# Side-chain swaps in a minibinder for a DUF4145 protein

The target is a DUF4145 domain-containing protein from Lactobacillaceae.

Target sequence: MLAQFPNNSVRSFDPLIQKCSPRFVDLYNSAFDAEQNGHLDLAGMGYRASLEVLIKDWALQYSGESKDTISKYNLNNAISHFLQNDVAAFASSDVVREFGNDFTHWDRPDNFEAISYLSVIKTYMDIFINSVLIRLQISNPPAGRAHHSDSNNN

Starting binder sequence: MTRAEELEEVLREELSVADAEMKFTYGPEEAEEVKALLRDQFRRNRIPPAEARDQLAQLLPVFEAMRRGPAKRRLRDRLLAHLRAQR

Co-folded model of the target and the binder:
């Protein structure tokens, strides 16, 4: 093994996030790895892509809409449609979308600066991820009493 | 206290905490509209009071970020347009 393999850390996520969207965790950590290796354009593109994956995997679980229907939304419309009742999730994801677009689109603003843009993206991704986690926790309350009922009978 | 009464208390508390930042982000007239639209959304969707508290508390740092970046006007205008469309 060559000593020059990256020894970058990976980000761990709450098990509820991992269960909801394993593709998000993989894609986010691919973007995180690209950033640590100085591939900032790929990192920004990857973070934006991971946002869409999380929104859609979460929507698949709660919305009652089919995978085919969900797949037709672009990111802008997915945010507006699936996050319409969670203002913190809408607003934080919209920040990620706006800043992430400048890594994807050919036309960048004159004041584009990749390091500061990635800092904003990661900060607001954290707010969004926490919004999703709160909703998953509400839907999956701590298992104590439910487990006790099943276990106590044994 | 009923769940509806608890929601009204949460809305009053959390929107009061966020008032200065909303006025800084939107100006005084649009800030009042944003607060009214948020109240309507939470009431119409019967958002549980604990969830409403969490959402409103998390919104404060988002307003702070909207003021910093080059996209700040587009972001705040888009949130206001979104809330208007939810009526």
């Amino acid at each position: 093994m060559l000593a020059q393999f990256p020894n970058n850390s990976v980000r761990s996520f709450d098990p509820l996030i991992q269960k909801c969207s394993p593709r998000f965790v993989d894609l986010y950590n691919s973007a995180f790895d690209a950033e640590q290796n100085g591939h900032l354009d790929l990192a920004g593109m990857g973070y934006r892509a991971s946002l869409e994956v999380l929104i859609k995997d979460w929507a698949l679980q709660y919305s009652g809409e089919s995978k085919d229907t969900i797949s037709k939304y672009n990111l802008n419309n997915a945010i507006s449609h699936f996050l319409q009742n969670d203002v913190a999730a809408f607003a934080s994801s919209d920040v990620v979308r706006e800043f992430g677009n400048d890594f994807t689109h050919w036309d960048r603003p004159d004041n584009f600066e990749a390091i500061s843009y990635l800092s904003v993206i990661k900060t607001y991704m954290d707010i969004f991820i926490n919004s999703v986690l709160i909703r998953l926790q509400i839907s999956n309350p701590p298992a104590g009493r439910a487990h006790h009922s099943d276990s106590n009978n044994n | 206290m009923t769940r509806a009464e608890e929601l009204e208390e949460v809305l009053r508390e959390e929107l009061s905490v966020a008032d200065a930042e909303m006025k800084f982000t939107y100006g005084p007239e649009e800030a009042e509209e944003v607060k009214a639209l948020l109240r309507d959304q939470f009431r119409r969707n019967r958002i549980p009071p604990a969830e409403a508290r969490d959402q409103l508390a998390q919104l404060l740092p988002v307003f702070e970020a909207m003021r910093r970046g080059p996209a700040k006007r587009r972001l705040r205008d888009r949130l206001l347009a979104h809330l208007r469309a939810q009526r």

Every structure and effect described here comes from computational prediction, and none has been measured.

1. What does L59Y/P70N do to the starting binder? Computed binding goes down. The binder's Tyr59 rests on the target's Val87, just as leucine did. Its Pro70, however, lay against the target's Phe99 and Tyr117, and asparagine leaves those rings for Asn111. Giving up that nonpolar contact may be the cost, though the swaps are not tested separately.

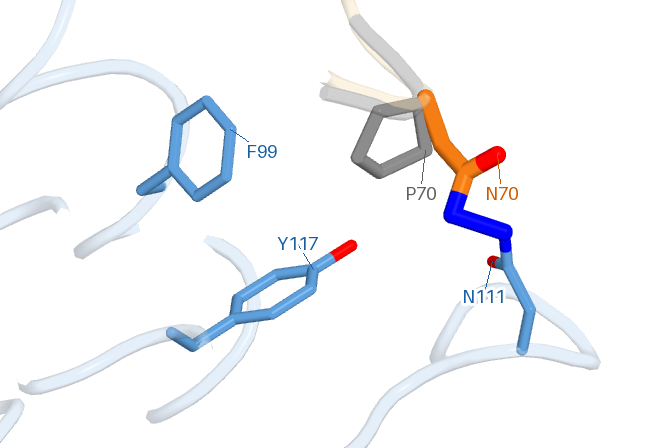
P70N near the target's Phe99, Asn111 and Tyr117, with the old side chain in gray, the new one in orange and target residues in blue. The close-ups each come from a single predicted structure, whose polar contacts are dashed; the discussion ignores those that don't recur across predictions.

2. How does L59F/M66R fare? It comes out far behind in the prediction, with no reliable placement on the target. In the parent sequence, Leu59 meets the target's Val87 and Met66 grazes its Ala91. A rigid ring or a buried charge could be hard to accommodate beside these small nonpolar residues.

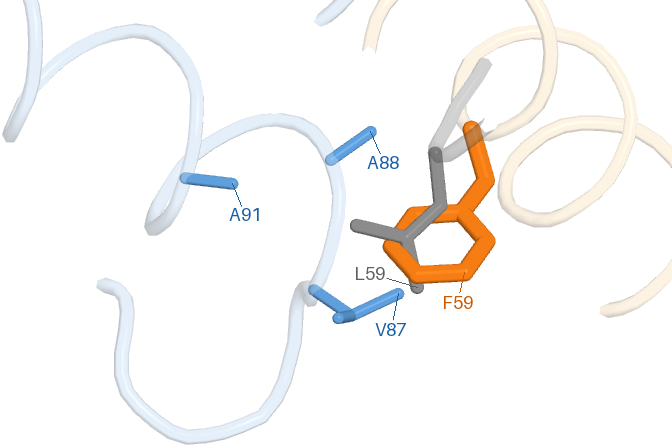
L59F with the target's Val87, Ala88 and Ala91.

3. What happens with E51L/L75F? The modelled interaction gets weaker. The binder's Leu51 still touches the target's Ile138 but cannot make glutamate's salt bridge to Arg135. At binder position 75, leucine lay along the target's Asp94, Val95 and Glu98, while phenylalanine keeps only Val95. Either loss could matter.

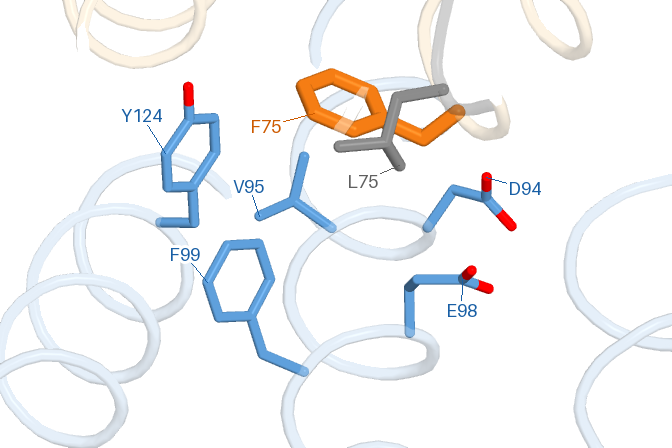
L75F among the target's Asp94, Val95, Glu98, Phe99 and Tyr124.

4. What about Q58I/L79F? This mutant comes out ahead in the prediction and becomes the parent sequence. The binder's Ile58 trades a hydrogen bond with the target's Ser131 for contact with Ala88 and Ile127. Where the binder's Leu79 reached only the target's Phe90, phenylalanine also covers Val87 and Ala91. The added nonpolar packing plausibly outweighs the hydrogen bonds lost here and at the target's Asn85.

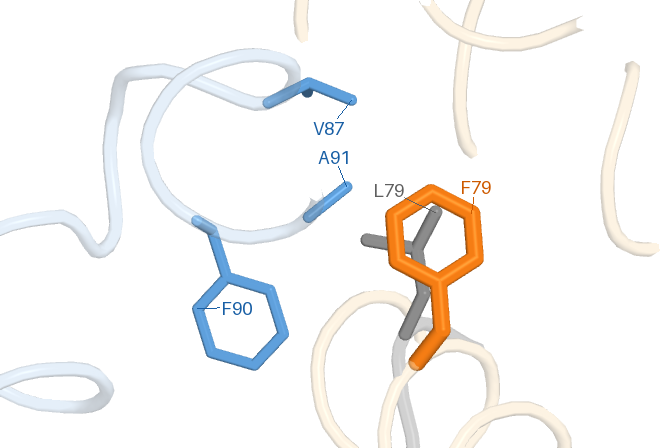
L79F beside the target's Val87, Phe90 and Ala91.

5. Where does P61Q/H82R lead? Computed binding goes up, the binder shifts on the target, and both swaps are carried forward. The binder's His82 bonded to the backbone of the target's Gln84. Arginine instead hydrogen-bonds to Asn76 and Ser80 and forms a salt bridge with Asp94, staying against Phe90 despite the like charge of Arg97 nearby. The binder's Gln61 gives up proline's contact with the target's Tyr124 and only brushes Ile127 and Asn130, so the arginine seems the likelier contributor.

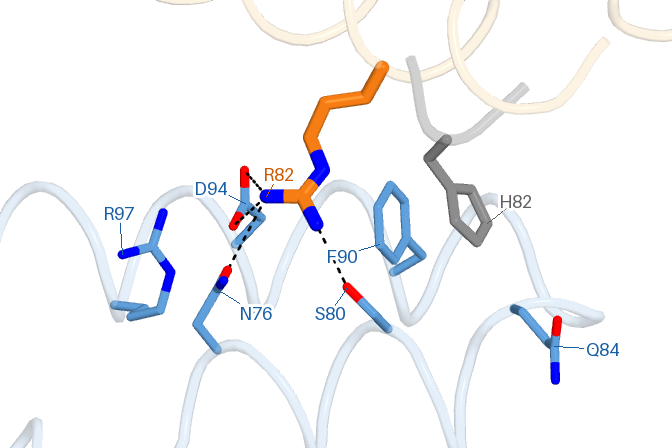
H82R with the target's Asn76, Ser80, Gln84, Phe90, Asp94 and Arg97.

6. What is the effect of L38F/Q55L? The modelled interaction gets much weaker, and no dependable complex emerges. In the parent sequence, Leu38 touches the target's Val87, and Gln55 hydrogen-bonds to the target's backbone at Asn85 and Val87. Leucine cannot make those bonds, and a ring at binder position 38 may crowd the same loop.

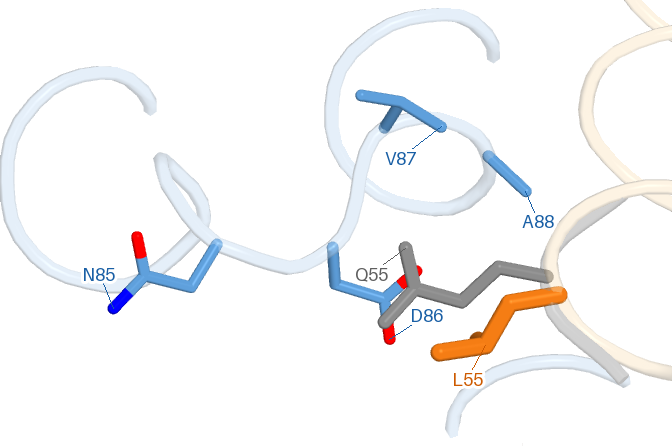
Q55L laid onto the earlier design's pose, by the target's Asn85, Asp86, Val87 and Ala88.

7. How does R3K/V62F/M66D/R78Y compare with the parent sequence? It falls far behind in the prediction, leaving the binder's position uncertain. The binder's Arg3 has no lasting contact to lose, but Val62 sits against the target's Ala91 and Ile127, Met66 shares a backbone hydrogen bond with its Tyr124, and Arg78 pairs with its Asp94 and Glu98. Extra bulk, a buried acid and lost salt bridges are all possible causes.

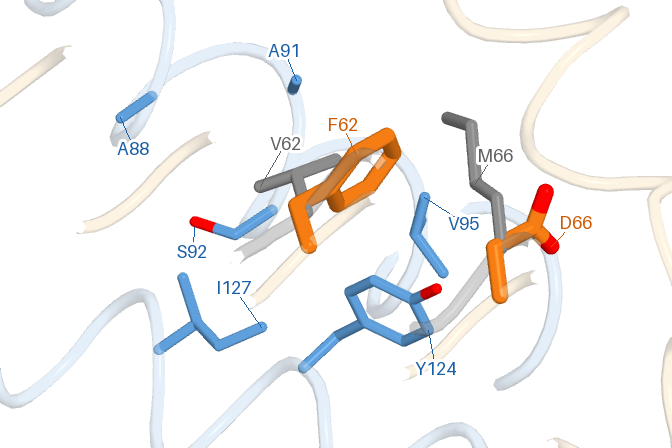
V62F and M66D near the target's Ala88, Ala91, Ser92, Val95, Tyr124 and Ile127.

8. What comes of L38F/A71K? Computed binding goes down sharply. The binder's Ala71 only skimmed the target's Phe99, whereas lysine lies against Phe99 and Tyr117 and forms salt bridges with Glu98 and Asp102. Meanwhile, the binder's Arg74 loses its hold on Phe99 and Asp102, so the lysine may just be displacing a neighbor. The binder's Phe38 still meets the target's Val87, but Gln55 loses its bond to the target's Asn85 backbone.

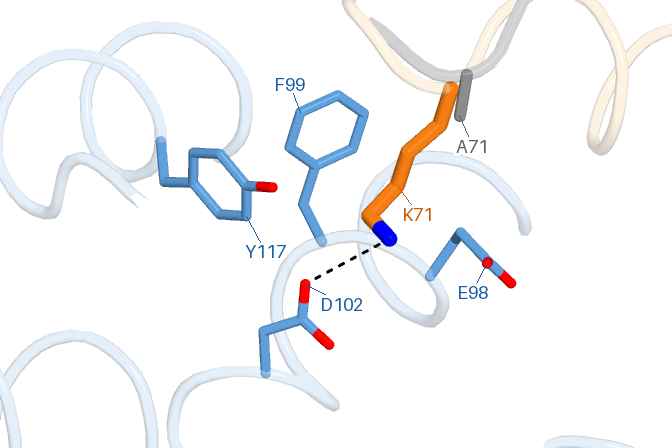
A71K with the target's Glu98, Phe99, Asp102 and Tyr117, the old binder laid onto the new pose.

9. What does F42L/E51F change? The modelled interaction becomes far weaker and the binder moves. Its Phe51 reaches the target's Gln137, Ile138 and Arg145, where glutamate had only a glancing contact with Arg135. Its Leu42 no longer holds the target's Val87 as phenylalanine did, and Gln41 loses its bond to the target's Gln84 backbone. New contact at the rim apparently cannot make up for a disturbed grip around Val87.

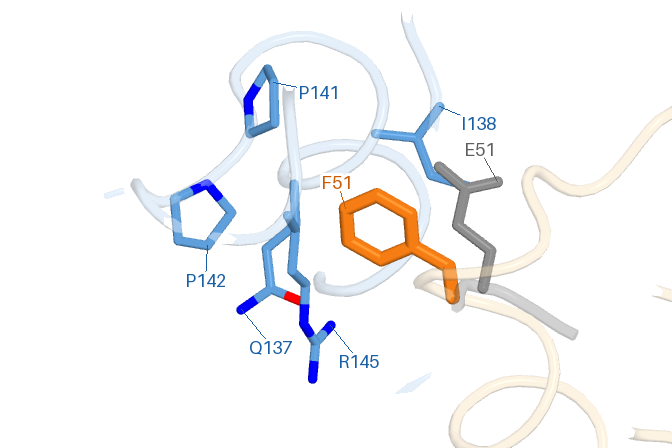
E51F with the target's Gln137, Ile138, Pro141, Pro142 and Arg145, the old binder laid onto the new pose.

10. How does R3S/N45M/A65R/R78L turn out? It lands far behind in the prediction. Binder position 3 stays out of steady contact. The binder's Met45 packs against the target's Asn85 and Val87 but drops asparagine's hydrogen bond, and Arg65 leaves alanine's place on the target's Tyr124 for Thr123 and Ile127. The binder's Leu78 replaces salt bridges with packing along the target's Asp94, Val95 and Glu98. With so much changing, no single swap can be blamed.

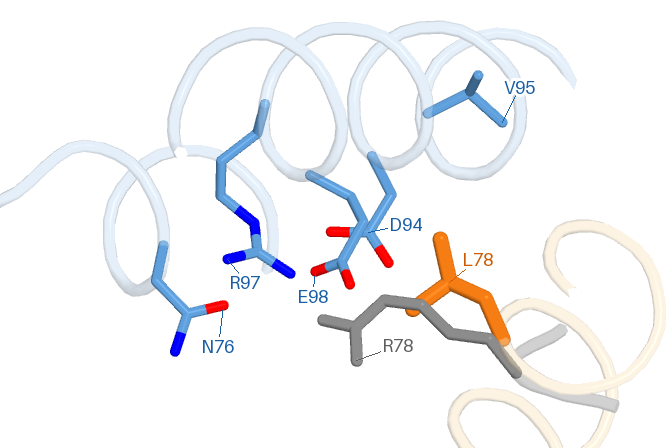
R78L near the target's Asn76, Asp94, Val95, Arg97 and Glu98.

11. What follows from L59M/L75F? Computed binding goes down by a wide margin. The binder's Met59 extends leucine's contact with the target's Ala88 to Val87 and Ala91. Its Phe75 keeps the target's Val95 and adds Ala91, but loses Phe99 and Tyr124. Both mutants with Phe75 lose ground, which suggests that a rigid ring fits this spot poorly.

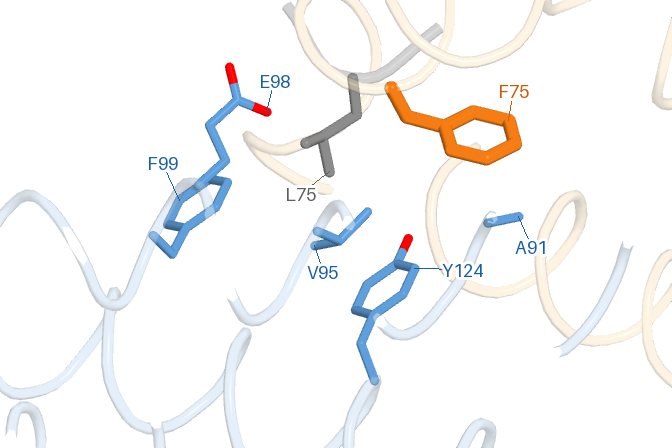
L75F with the target's Ala91, Val95, Glu98, Phe99 and Tyr124.

12. What does the prediction make of Q41K/L59P? The mutant comes out far behind, without a trustworthy binding arrangement. In the parent sequence, Gln41 bonds to the backbone of the target's Gln84, and Leu59 rests on its Ala88. Proline lacks a backbone amide hydrogen and may distort the binder's third helix, which carries much of the interface.

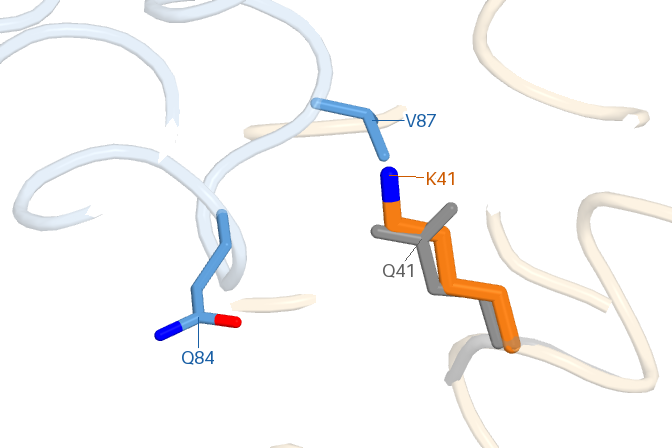
Q41K laid onto the earlier design's pose, next to the target's Gln84 and Val87.

13. Which way does Q55E/Q86M move things? The modelled interaction gets weaker. The binder's Met86 settles against the target's Gln84 and Phe90, which glutamine hardly reached. Its Glu55 keeps glutamine's shape but loses the hydrogen bonds to the target's Asn85 and Val87 backbone, and places a negative charge beside the target's Asp86. Together with the earlier Q55L mutant, this suggests that the site prefers a neutral amide.

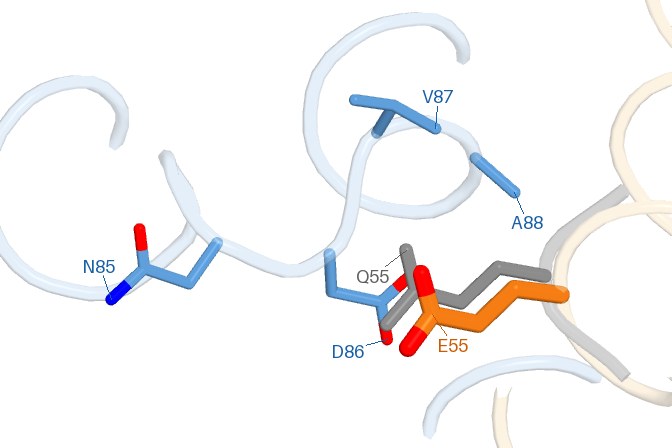
Q55E beside the target's Asn85, Asp86, Val87 and Ala88.

14. What happens with Q41F/N45K/I58Q/L75K? Computed binding goes up, making this the new parent sequence. The binder's Phe41 trades a backbone hydrogen bond for broad contact with the target's Gln84, Asn85, Val87 and Phe90, while Lys45 bonds to the target's Gln84 in place of Asn85. The restored binder Gln58 hydrogen-bonds to the target's Asn130, Ser131 and Ile127 backbone, which isoleucine could not do. The binder's Lys75 keeps leucine's contacts with the target's Val95, Phe99 and Tyr124, presumably through its flexible carbon chain. The credit belongs to the set.

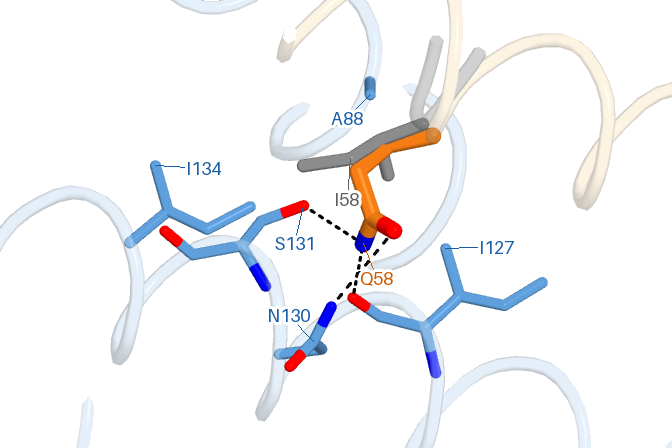
I58Q with the target's Ala88, Ile127, Asn130, Ser131 and Ile134.

15. How does F41E/F42M/K45R/R82A perform? It ends up far behind in the prediction, and its placement is unreliable. The swaps remove the binder's Phe41 and Phe42 rings from the target's Val87 and replace the lysine bonded to its Gln84. Alanine at binder position 82 is also too short and nonpolar to bond with the target's Asn76, Ser80 and Asp94. Several anchors probably go at once.

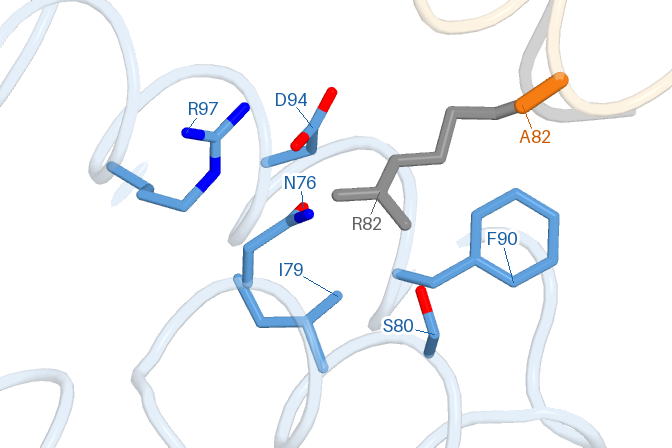
R82A laid onto the earlier design's pose, with the target's Asn76, Ile79, Ser80, Phe90, Asp94 and Arg97.

16. What is the result of I47V/E51A/L59F/R82E? The modelled interaction gets much weaker, with no convincing complex. In the parent sequence, Ile47 touches the target's Asn85, Glu51 pairs with its Arg135, and Leu59 lies on its Val87 and Ala88. All are altered here, and the charge reversal at binder position 82 would put an acid near the target's Asp94, a likely source of repulsion.

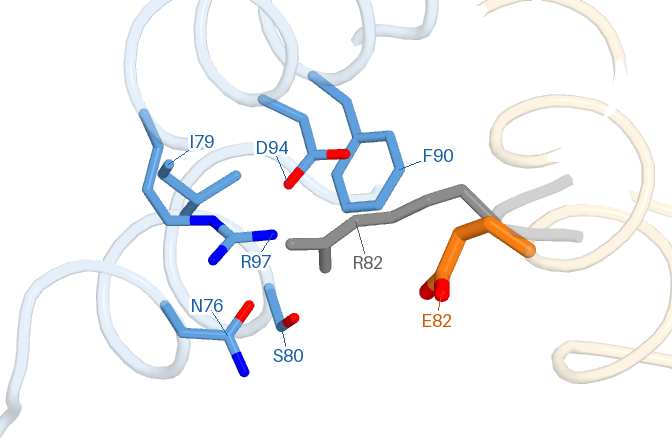
R82E near the target's Asn76, Ile79, Ser80, Phe90, Asp94 and Arg97.

17. What does Q61K/R78M do? It comes out ahead in the prediction, and both swaps join the parent sequence. The binder's Lys61 touches the target's Ile127, as glutamine did. Its Met78 gives up a salt bridge to the target's Asp94 but keeps packing against Asp94 and Glu98, adds Val95, and removes a positive charge near Arg97. That trade may help, though leucine made the same contacts in mutant 10, which lost ground with different accompanying swaps.

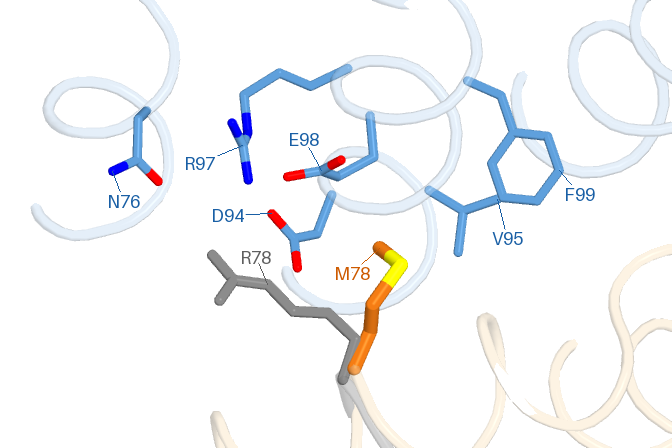
R78M with the target's Asn76, Asp94, Val95, Arg97, Glu98 and Phe99.

18. How does F41V/Q58Y fare? Computed binding goes down steeply. The binder's Val41 only grazes the target's Gln84 and Val87, where phenylalanine covered both along with Asn85. Its Tyr58 lies against the target's Asn130, Ser131 and Ile134 without making glutamine's hydrogen bonds. Lost packing and lost bonds could each contribute.

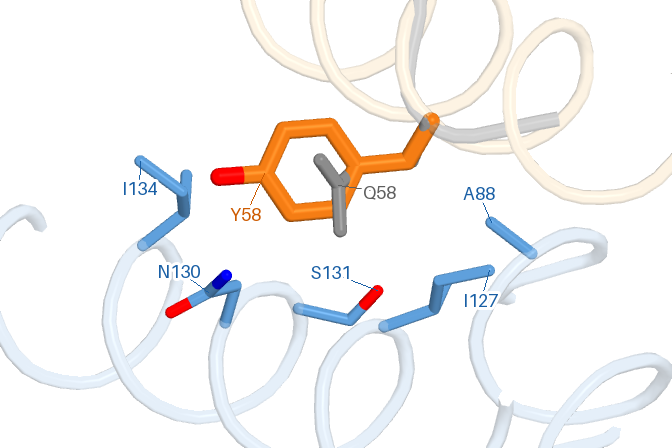
Q58Y among the target's Ala88, Ile127, Asn130, Ser131 and Ile134.

The best design overall is mutant 17, which carries Q41F/N45K/P61K/L75K/R78M/L79F/H82R relative to the start. It comes out far ahead of the starting binder in the prediction, and its interface is modelled with confidence.

Final binder sequence: MTRAEELEEVLREELSVADAEMKFTYGPEEAEEVKALLRDFFRRKRIPPAEARDQLAQLLKVFEAMRRGPAKRRKRDMFLARLRAQR

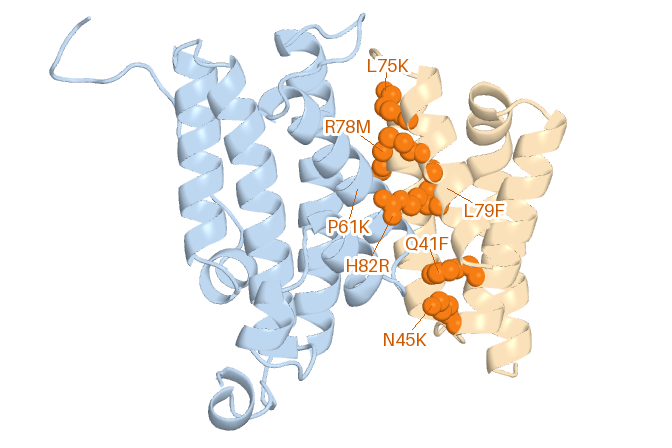
The whole final complex, with the target in pale blue, the binder in pale orange and side chains that differ from the start as orange spheres.

What does this target want from a binder? The predictions favor nonpolar cover around the target's Val87, Ala88 and Ala91, supplied by the binder's Leu38, Phe41, Phe42, Leu59 and Phe79. Nearer the target's Phe99, Tyr117, Tyr124 and Ile127, they favor compact side chains at binder positions 62, 65, 70 and 71, and leucine or a flexible lysine at 75. Methionine at binder position 78 suits the stretch from the target's Asp94 to Glu98.

The favored polar contacts are specific. The binder's Gln55 bonds to the target's backbone at Asn85 and Val87, Gln58 to its Asn130 and Ser131, and Lys45 to its Gln84. The binder's Arg82 ties together the target's Asn76, Ser80 and Asp94, while Arg74 pairs with its Glu98 and Asp102.

The predictions disfavor mutants that put rings at binder positions 38, 58, 59, 62 or 75, acids at 55, 66 or 82, or proline within the third helix. They also disfavor those that remove Glu51, Arg82 or the rings at 41 and 42. Because swaps always come in groups, each preference is an inference, and new contacts alone do not guarantee stronger computed binding.